# Side-chain substitutions in a minibinder against a PadR family regulator

The target was a PadR family transcriptional regulator from Clostridia.

Target sequence: MELNKEVLKGHIDTLILAILEKNDSYGFEIAKIVLEKTRFELKDGTMYISLKRLESRGLIESYWQSNSGPGNRRKYYKLTKLGTQALDIKAQEWSFVKSIMDEFLEGRDVNGIEK

Starting minibinder sequence: SALVARRHDQLRELIYNVTMKAMDLRDDRAGDDEIASYAQRIIELLEDIKSAANDAYNNYQDGELSRAEVLRKFDEYESMAEDLKSLVEEAASQ

Modelled complex:
């Protein structure tokens, strides 16, 4: 199934927030999760812009993971309180949009042929 | 094999991280055309290395490259990405 990537692009920030609600994660892992679940591979520039925007708005924050490899620390992101609130709002907006779309399109089917 | 897949994934993560550092340099130094252009060229080189790494992995999966050949290519690409990381870090300190 081919998805219109412009539709997904408008929701990338929300997808990132939803991923981080489940677990703190690093950018490369986030990109892999999005690819796995949506079949859409995010470009590095898109990831960069989204993460910078979310961080500048205070919806996520970053920290460095300690690991065994020198100089190979992963930069983890976590959802902030504001980020959780923003995600909740986005979830409500999506539910409302879905409800409208379902009703509007179903109404066309029930009416049969529209003039 | 599991080893080749793991090495490919590790290389892609290294390239991703260096790319993010180069984009930070470009944006932090947007007022300095020389440094910003330098960072942009590094970003483009990293994109080329990523493509080469993905192609090498695909050729291994298709049987066109042996395990030893693809691992040698990953070593080469890793070295290139580490060199670019050093260049980004040096430019950031100027």

All structures and binding effects here were model predictions, and experiments might show something different.

## Variant 1

With p.Glu13Asp and p.Met23Trp, the binder was predicted to bind far worse than the starting design, which remained the running best. In binder helix 1, Glu13 had rested against target Phe28 and formed a salt bridge with target Arg74, while Met23 had lain against target Gly45 and Tyr48. The variant could not be placed reliably on the target. The shorter aspartate may have fallen short of the arginine, or tryptophan may have been too bulky.

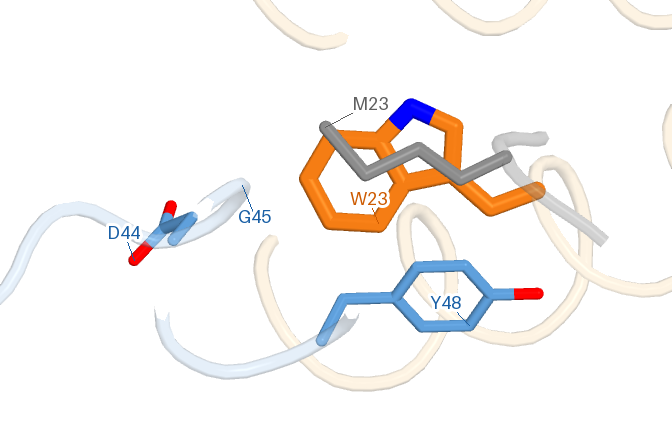
The p.Met23Trp site, with the old side chain in gray, the new one in orange, and target Asp44, Gly45 and Tyr48 in blue. The close-ups each come from a single predicted structure, whose polar contacts are dashed; the text follows the consensus of the predictions, so the two can differ.

## Variant 2

The variant carrying p.Arg12Tyr and p.Lys85Leu was dropped, as it was predicted to bind worse. Binder Tyr12 kept arginine's contact with target Phe28 but lost its salt bridge to target Glu41. In binder helix 3, Leu85 gave up lysine's hydrogen bond to the backbone of target Gly71. Binder Asp9 also stopped touching target Phe28. Any of these losses could have contributed.

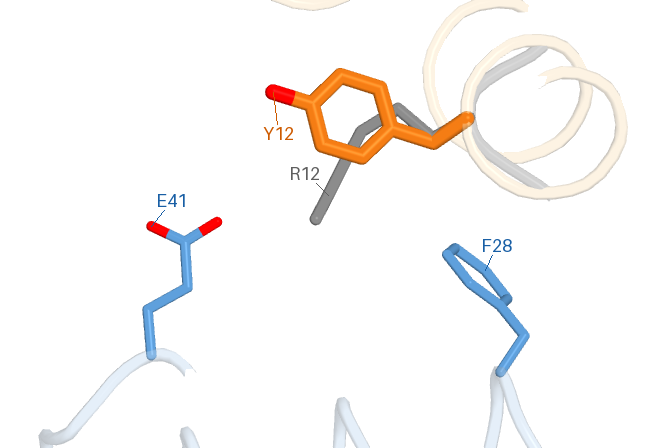
The p.Arg12Tyr site with target Phe28 and Glu41.

## Variant 3

In silico, p.Glu13Tyr with p.Asp24Leu greatly lowered affinity for the target. Binder Asp24, in helix 1, had lain against target Tyr48, hydrogen-bonded to it and formed a salt bridge with target Lys52. Leucine's side chain could make neither polar interaction, and tyrosine lacked the charge that had paired binder Glu13 with target Arg74. No dependable complex emerged, plausibly because both charged anchors were gone.

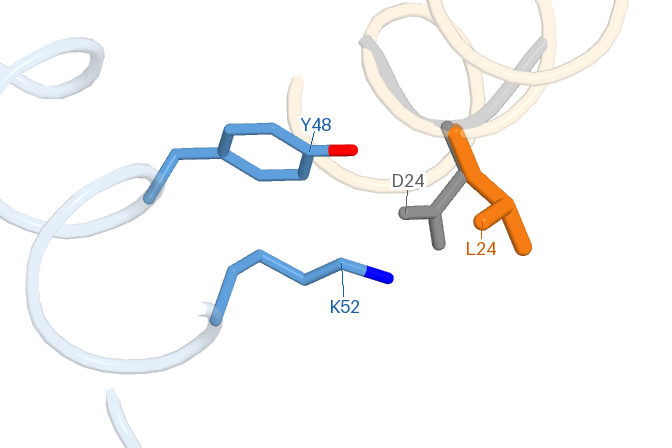
The p.Asp24Leu site, overlaid on the earlier design's pose, with target Tyr48 and Lys52.

## Variant 4

Computationally, the binder carrying p.Glu13Asn and p.Tyr16Pro bound very unfavorably compared with the running best. Binder Tyr16 had covered target Gly27, Phe28 and Asp44 from the middle of helix 1. Proline removed that aromatic surface and probably disturbed the helix, since it has no backbone amide hydrogen to donate. Asparagine also removed the charge facing target Arg74, and the variant's position on the target was uncertain.

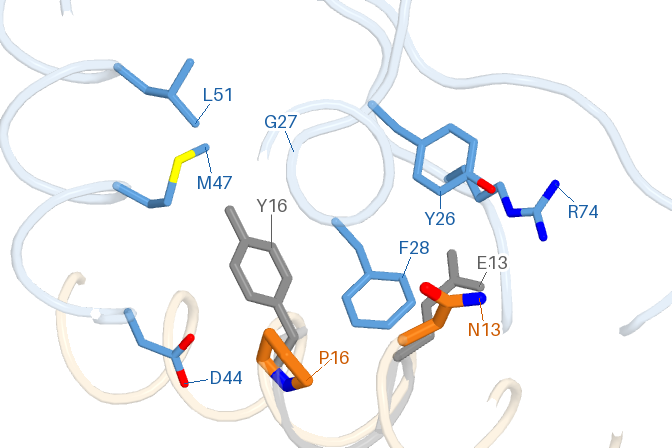
The p.Tyr16Pro and p.Glu13Asn sites, overlaid on the earlier pose, with target residues including Gly27, Phe28, Asp44 and Arg74.

## Variant 5

For predicted binding, p.Asp9Ala with p.Glu13Lys was very harmful. Binder Asp9, early in helix 1, had touched target Phe28 and paired with target Lys32. Alanine erased that charge, while lysine put a positive charge where binder Glu13 had met target Arg74. Lost attraction and added repulsion could explain why no clear binding mode was found.

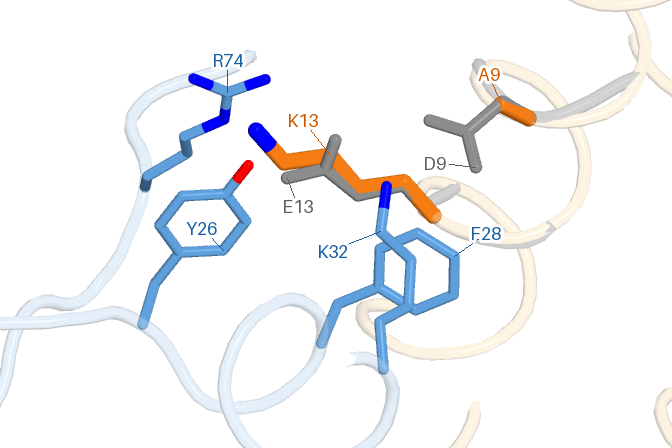
The p.Glu13Lys and p.Asp9Ala sites, overlaid on the earlier pose, with target Tyr26, Phe28, Lys32 and Arg74.

## Variant 6

Upon introduction of p.Met23Phe and p.Lys50Val, the modelled complex formed more readily. Binder Phe23 kept methionine's packing against target Gly45 and Tyr48 and added target Asp44, although a backbone hydrogen bond to that tyrosine disappeared. In binder helix 2, Val50 gave up lysine's salt bridge to target Asp44 and made no lasting contact. A flat, rigid ring may have suited the surface beside the glycine, but neither substitution was tested alone. Both were carried forward in the new running best.

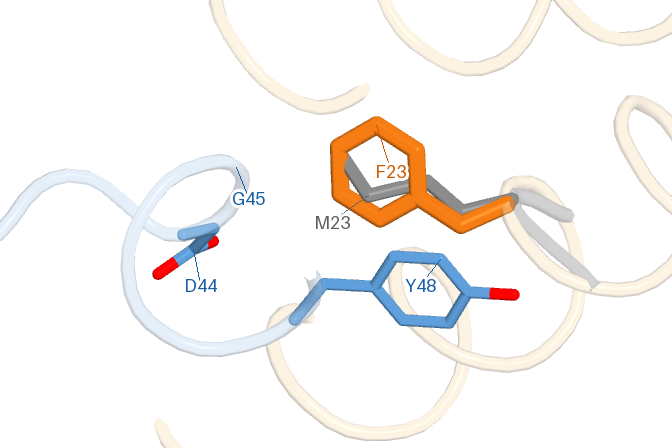
The p.Met23Phe site with target Asp44, Gly45 and Tyr48.

## Variant 7

With p.Tyr16Lys and p.Thr19Tyr, the binder was predicted to bind far worse, and its placement became unreliable. A flexible, charged lysine was probably a poor replacement for the ring over target Gly27 and Phe28. Binder Thr19 had only grazed target Asp44, and a much larger tyrosine there may have crowded the interface.

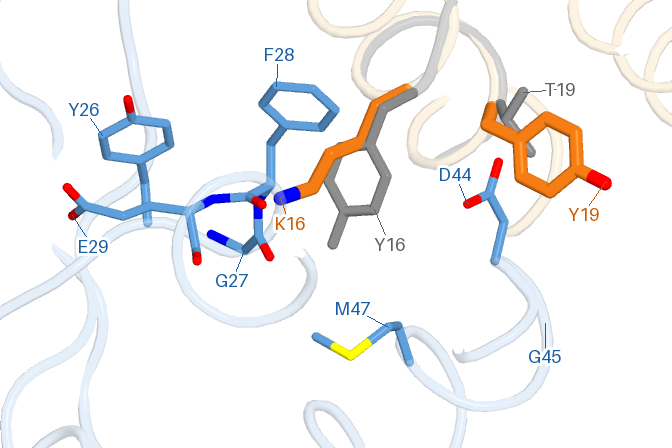
The p.Tyr16Lys and p.Thr19Tyr sites, overlaid on the earlier pose, with target residues including Gly27, Phe28 and Asp44.

## Variant 8

The variant carrying p.Asp9Asn and p.Asp24Ala was dropped for much weaker predicted binding. Binder Asn9 still touched target Phe28, but held target Lys32 by a hydrogen bond in place of a salt bridge. Binder Ala24 merely brushed target Tyr48, losing both the hydrogen bond to it and the salt bridge to target Lys52. Binder Asp27 picked up that lysine, which apparently did not make up for the two missing carboxylates.

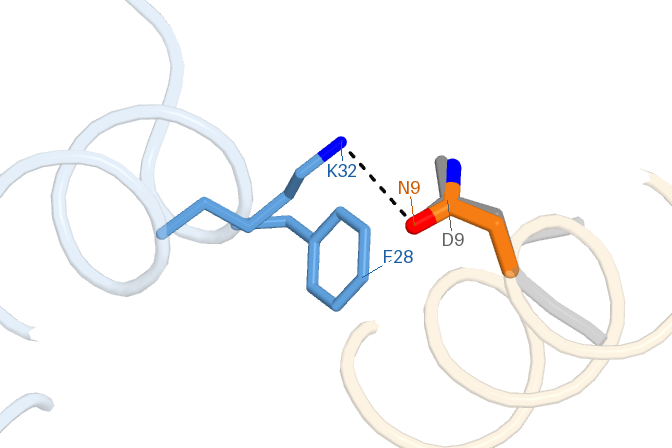
The p.Asp9Asn site with target Phe28 and Lys32.

## Variant 9

In silico, p.Asp9Tyr with p.Met20His sharply lowered affinity and left the bound arrangement unresolved. Binder Met20, in helix 1, had nestled against target Asp44 and Tyr48, a fit that the more polar, less flexible histidine may not have reproduced. Tyrosine at binder position 9 also removed the charge facing target Lys32.

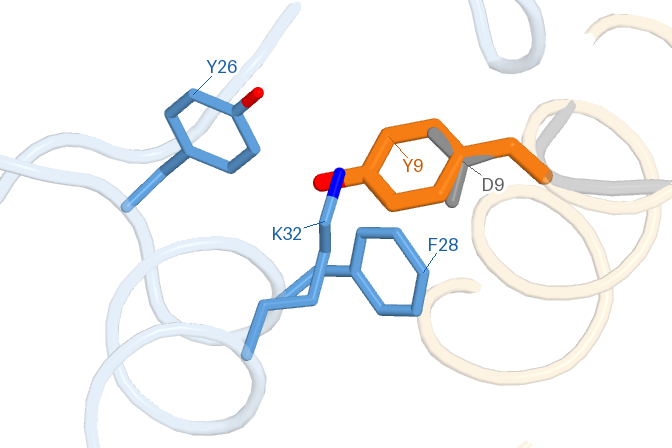
The p.Asp9Tyr site, overlaid on the earlier pose, with target Tyr26, Phe28 and Lys32.

## Variant 10

Computationally, the binder carrying p.Asp9Ala and p.Asp27Glu bound much less favorably than the running best, with no trustworthy placement. Binder Asp27, late in helix 1, had hydrogen-bonded to target Tyr48. Glutamate kept the charge, but its extra methylene may have misplaced the carboxylate. Alternatively, alanine's inability to pair with target Lys32 may have accounted for the decline.

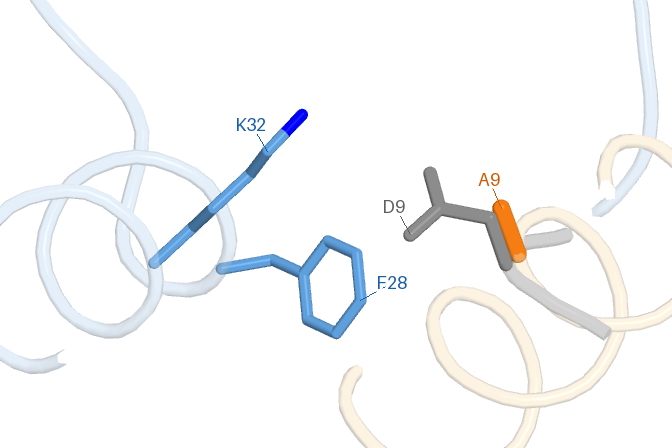
The p.Asp9Ala site with target Phe28 and Lys32.

## Variant 11

For predicted binding, p.Asp9Val with p.Met20Gly was severely harmful. Valine offered no charge to target Lys32, and glycine removed the side chain that had met target Asp44 and Tyr48. Glycine also tends to destabilize helices, so a looser binder helix 1 may have contributed to the lack of a well-defined complex.

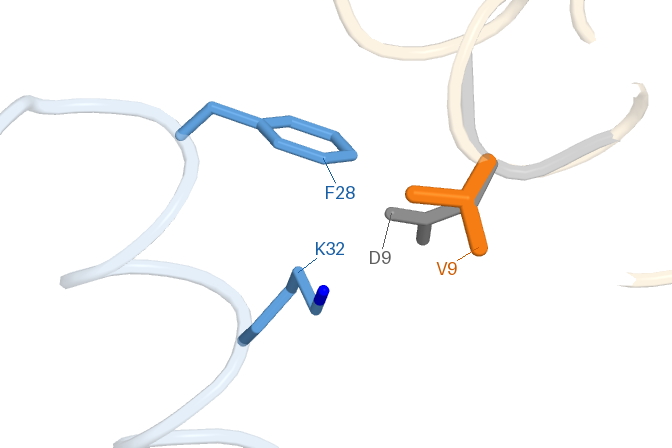
The p.Asp9Val site, overlaid on the earlier pose, with target Phe28 and Lys32.

## Variant 12

Upon introduction of p.Met20Glu and p.Ser51Asp, the complex was predicted to form far less readily, and its geometry was uncertain. Glutamate put a negative charge where nonpolar binder Met20 had touched target Asp44, making repulsion a reasonable explanation. Binder Ser51, in helix 2, had made no persistent target contact, though aspartate there could have acted indirectly.

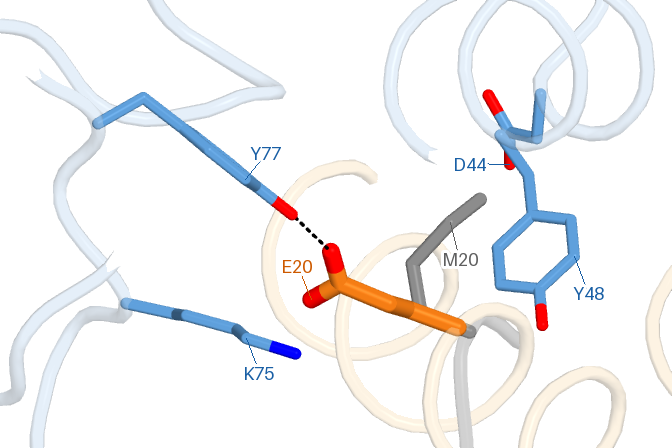
The p.Met20Glu site with target Asp44, Tyr48, Lys75 and Tyr77.

## Variant 13

With p.Asp24Glu and p.Asp27Leu, the binder was expected to bind far worse. Both binder aspartates had hydrogen-bonded to target Tyr48, and the first had also paired with target Lys52. Leucine removed one hydrogen-bonding group and glutamate lengthened the other. No convincing complex resulted, suggesting that keeping a negative charge in this region was not enough.

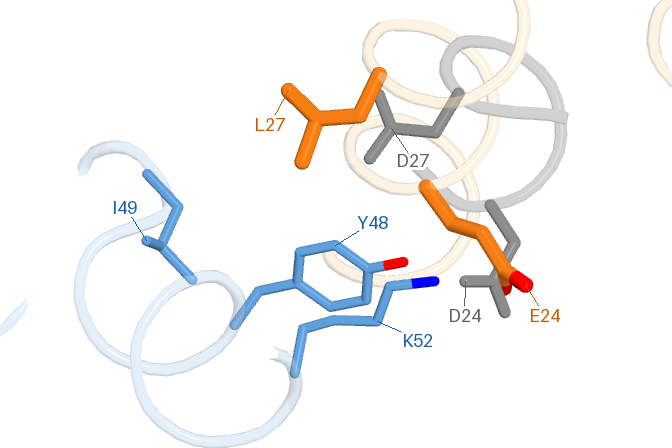
The p.Asp24Glu and p.Asp27Leu sites with target Tyr48, Ile49 and Lys52.

## Variant 14

The variant carrying p.Val18Thr and p.Arg72Ala was set aside because its predicted binding was worse. Neither binder position, in helices 1 and 3 respectively, consistently touched the target before or after, so the contacts did not explain the result.

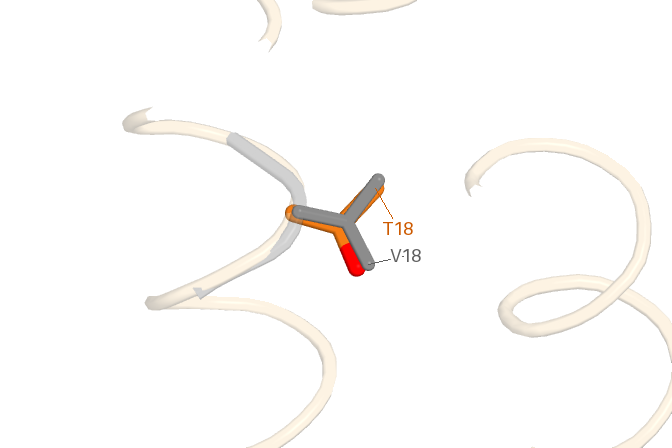
The p.Val18Thr site, with no target residue close enough to be drawn.

## Variant 15

In silico, p.Glu13Ile with p.Leu14Arg greatly reduced affinity, and the binder found no clear seat on the target. Isoleucine could not replace the salt bridge from binder Glu13 to target Arg74. Binder Leu14 had made no regular target contact, but exchanging it for a charged residue may have disturbed the binder's own packing.

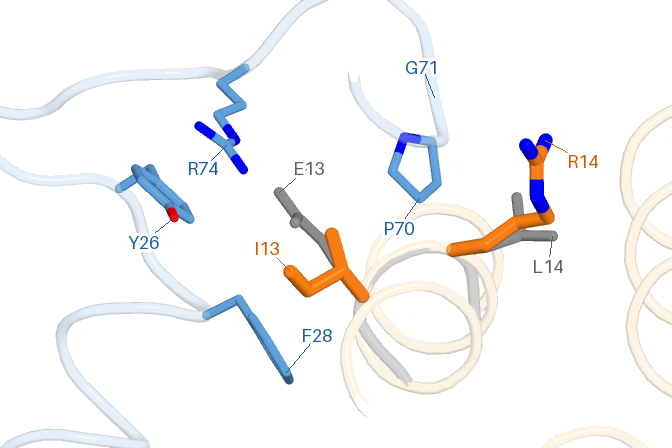
The p.Glu13Ile and p.Leu14Arg sites, overlaid on the earlier pose, with target residues including Phe28, Gly71 and Arg74.

## Variant 16

Computationally, the binder carrying p.Ile49Leu and p.Glu90Ala bound favorably compared with the running best. Neither binder position, in helices 2 and 3 respectively, had a lasting target contact before or after, so the contacts offered no explanation. Leucine and alanine generally favor helices more than the residues they replaced, and may have steadied the fold. Both substitutions were carried forward alongside binder Phe23 and Val50.

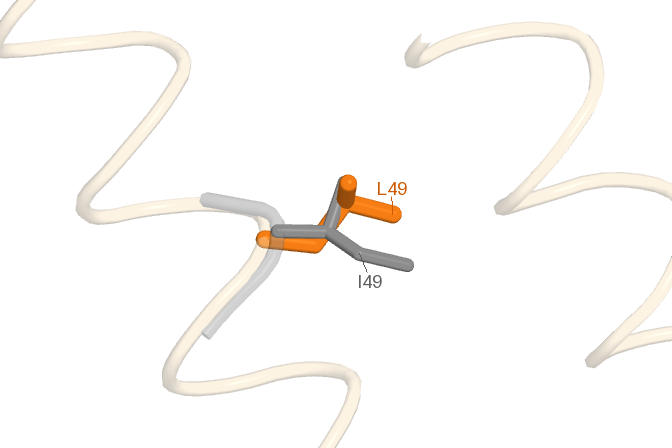
The p.Ile49Leu site, with no target residue near enough to be shown.

## Variant 17

For predicted binding, p.Glu13Ile with p.Asp24Asn was very harmful. Asparagine preserved the approximate size of binder Asp24 and could still form hydrogen bonds, but the pair removed the charges facing target Arg74 and Lys52. As in variant 3, neutralizing both positions left no reliable complex, consistent with a need for at least one of these salt bridges.

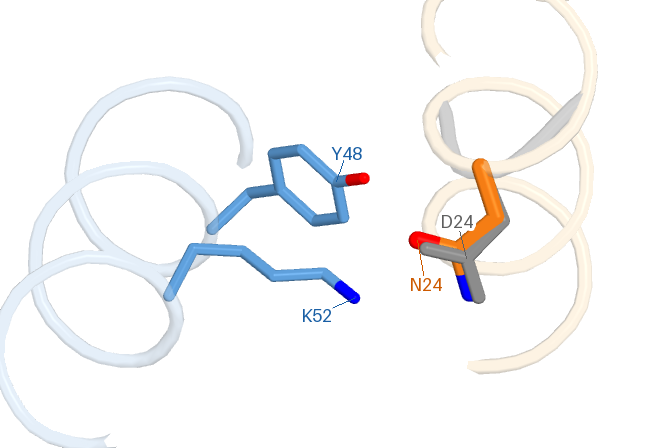
The p.Asp24Asn site, overlaid on the earlier pose, with target Tyr48 and Lys52.

## Variant 18

Upon introduction of p.Arg12Tyr and p.Phe23His, the modelled complex formed far less readily and had no dependable geometry. In the running best, binder Arg12 had leaned on target Phe28, by then without its salt bridge to target Glu41. Binder Phe23 had covered target Asp44, Gly45 and Tyr48, which the smaller, more polar histidine may have done poorly. However, p.Arg12Tyr had also accompanied the decline in variant 2 and could have contributed.

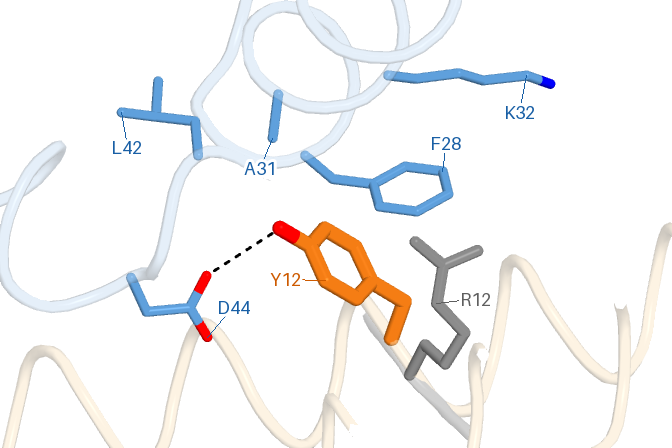
The p.Arg12Tyr site with target residues including Phe28, Lys32 and Asp44.

## Variant 19

With p.Asp24Gln and p.Ser93Ala, the binder was predicted to bind far worse. Binder Gln24 only skimmed target Tyr48 and Lys52, losing aspartate's hydrogen bond and salt bridge. Binder Asp27 paired with that lysine instead, as in variant 8, again without rescuing the design. Binder position 93, in helix 3, made no consistent target contact in either form, so the change at position 24 was the likelier cause.

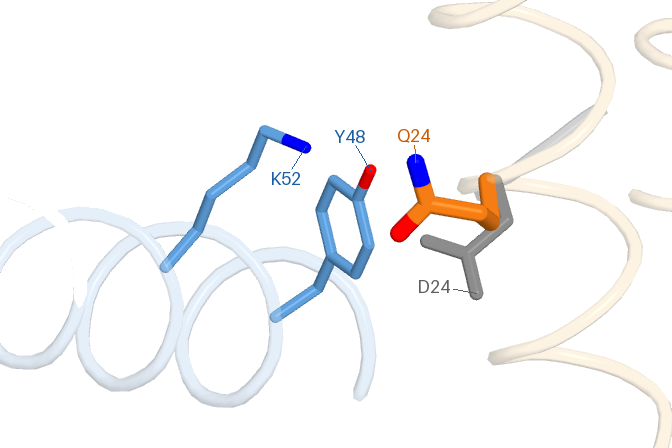
The p.Asp24Gln site with target Tyr48 and Lys52.

## The resulting design

The best design overall was variant 16, which carried p.Met23Phe, p.Ile49Leu, p.Lys50Val and p.Glu90Ala. It was predicted to bind far better than the starting design, and its interface was modelled with confidence.

Final minibinder sequence: SALVARRHDQLRELIYNVTMKAFDLRDDRAGDDEIASYAQRIIELLEDLVSAANDAYNNYQDGELSRAEVLRKFDEYESMAEDLKSLVEAAASQ

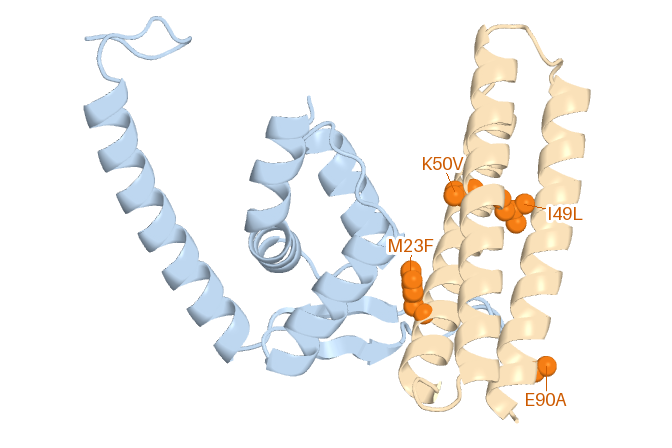
The whole final complex, with the target in pale blue, the binder in pale orange and the side chains that differ from the start as orange spheres.

## What the target wanted from a binder

The predictions favored an interface carried by binder helix 1, with aromatic and nonpolar side chains flanked by acids. At one end, binder Asp9 and Glu13 paired with target Lys32 and Arg74, and joined binder Arg12 and Tyr16 around target Phe28. At the other, binder Asp24 and Asp27 hydrogen-bonded to target Tyr48, with the former also holding target Lys52. Between them, binder Tyr16, Thr19, Met20 and Phe23 lay against target Asp44, and the last two also met target Tyr48.

The favored binder thus kept acids of the original length at positions 9, 13, 24 and 27, arginine at 12, tyrosine at 16, a small residue at 19 and methionine at 20, and gained phenylalanine at 23. The predictions argued against neutralizing, reversing or resizing those acids, and against proline or lysine at 16, glycine, histidine or glutamate at 20, and tryptophan or histidine at 23. Because substitutions always came in pairs, each preference remained an inference. Both predicted gains left the helix 1 acids intact, while changes away from the interface could move predicted binding in either direction.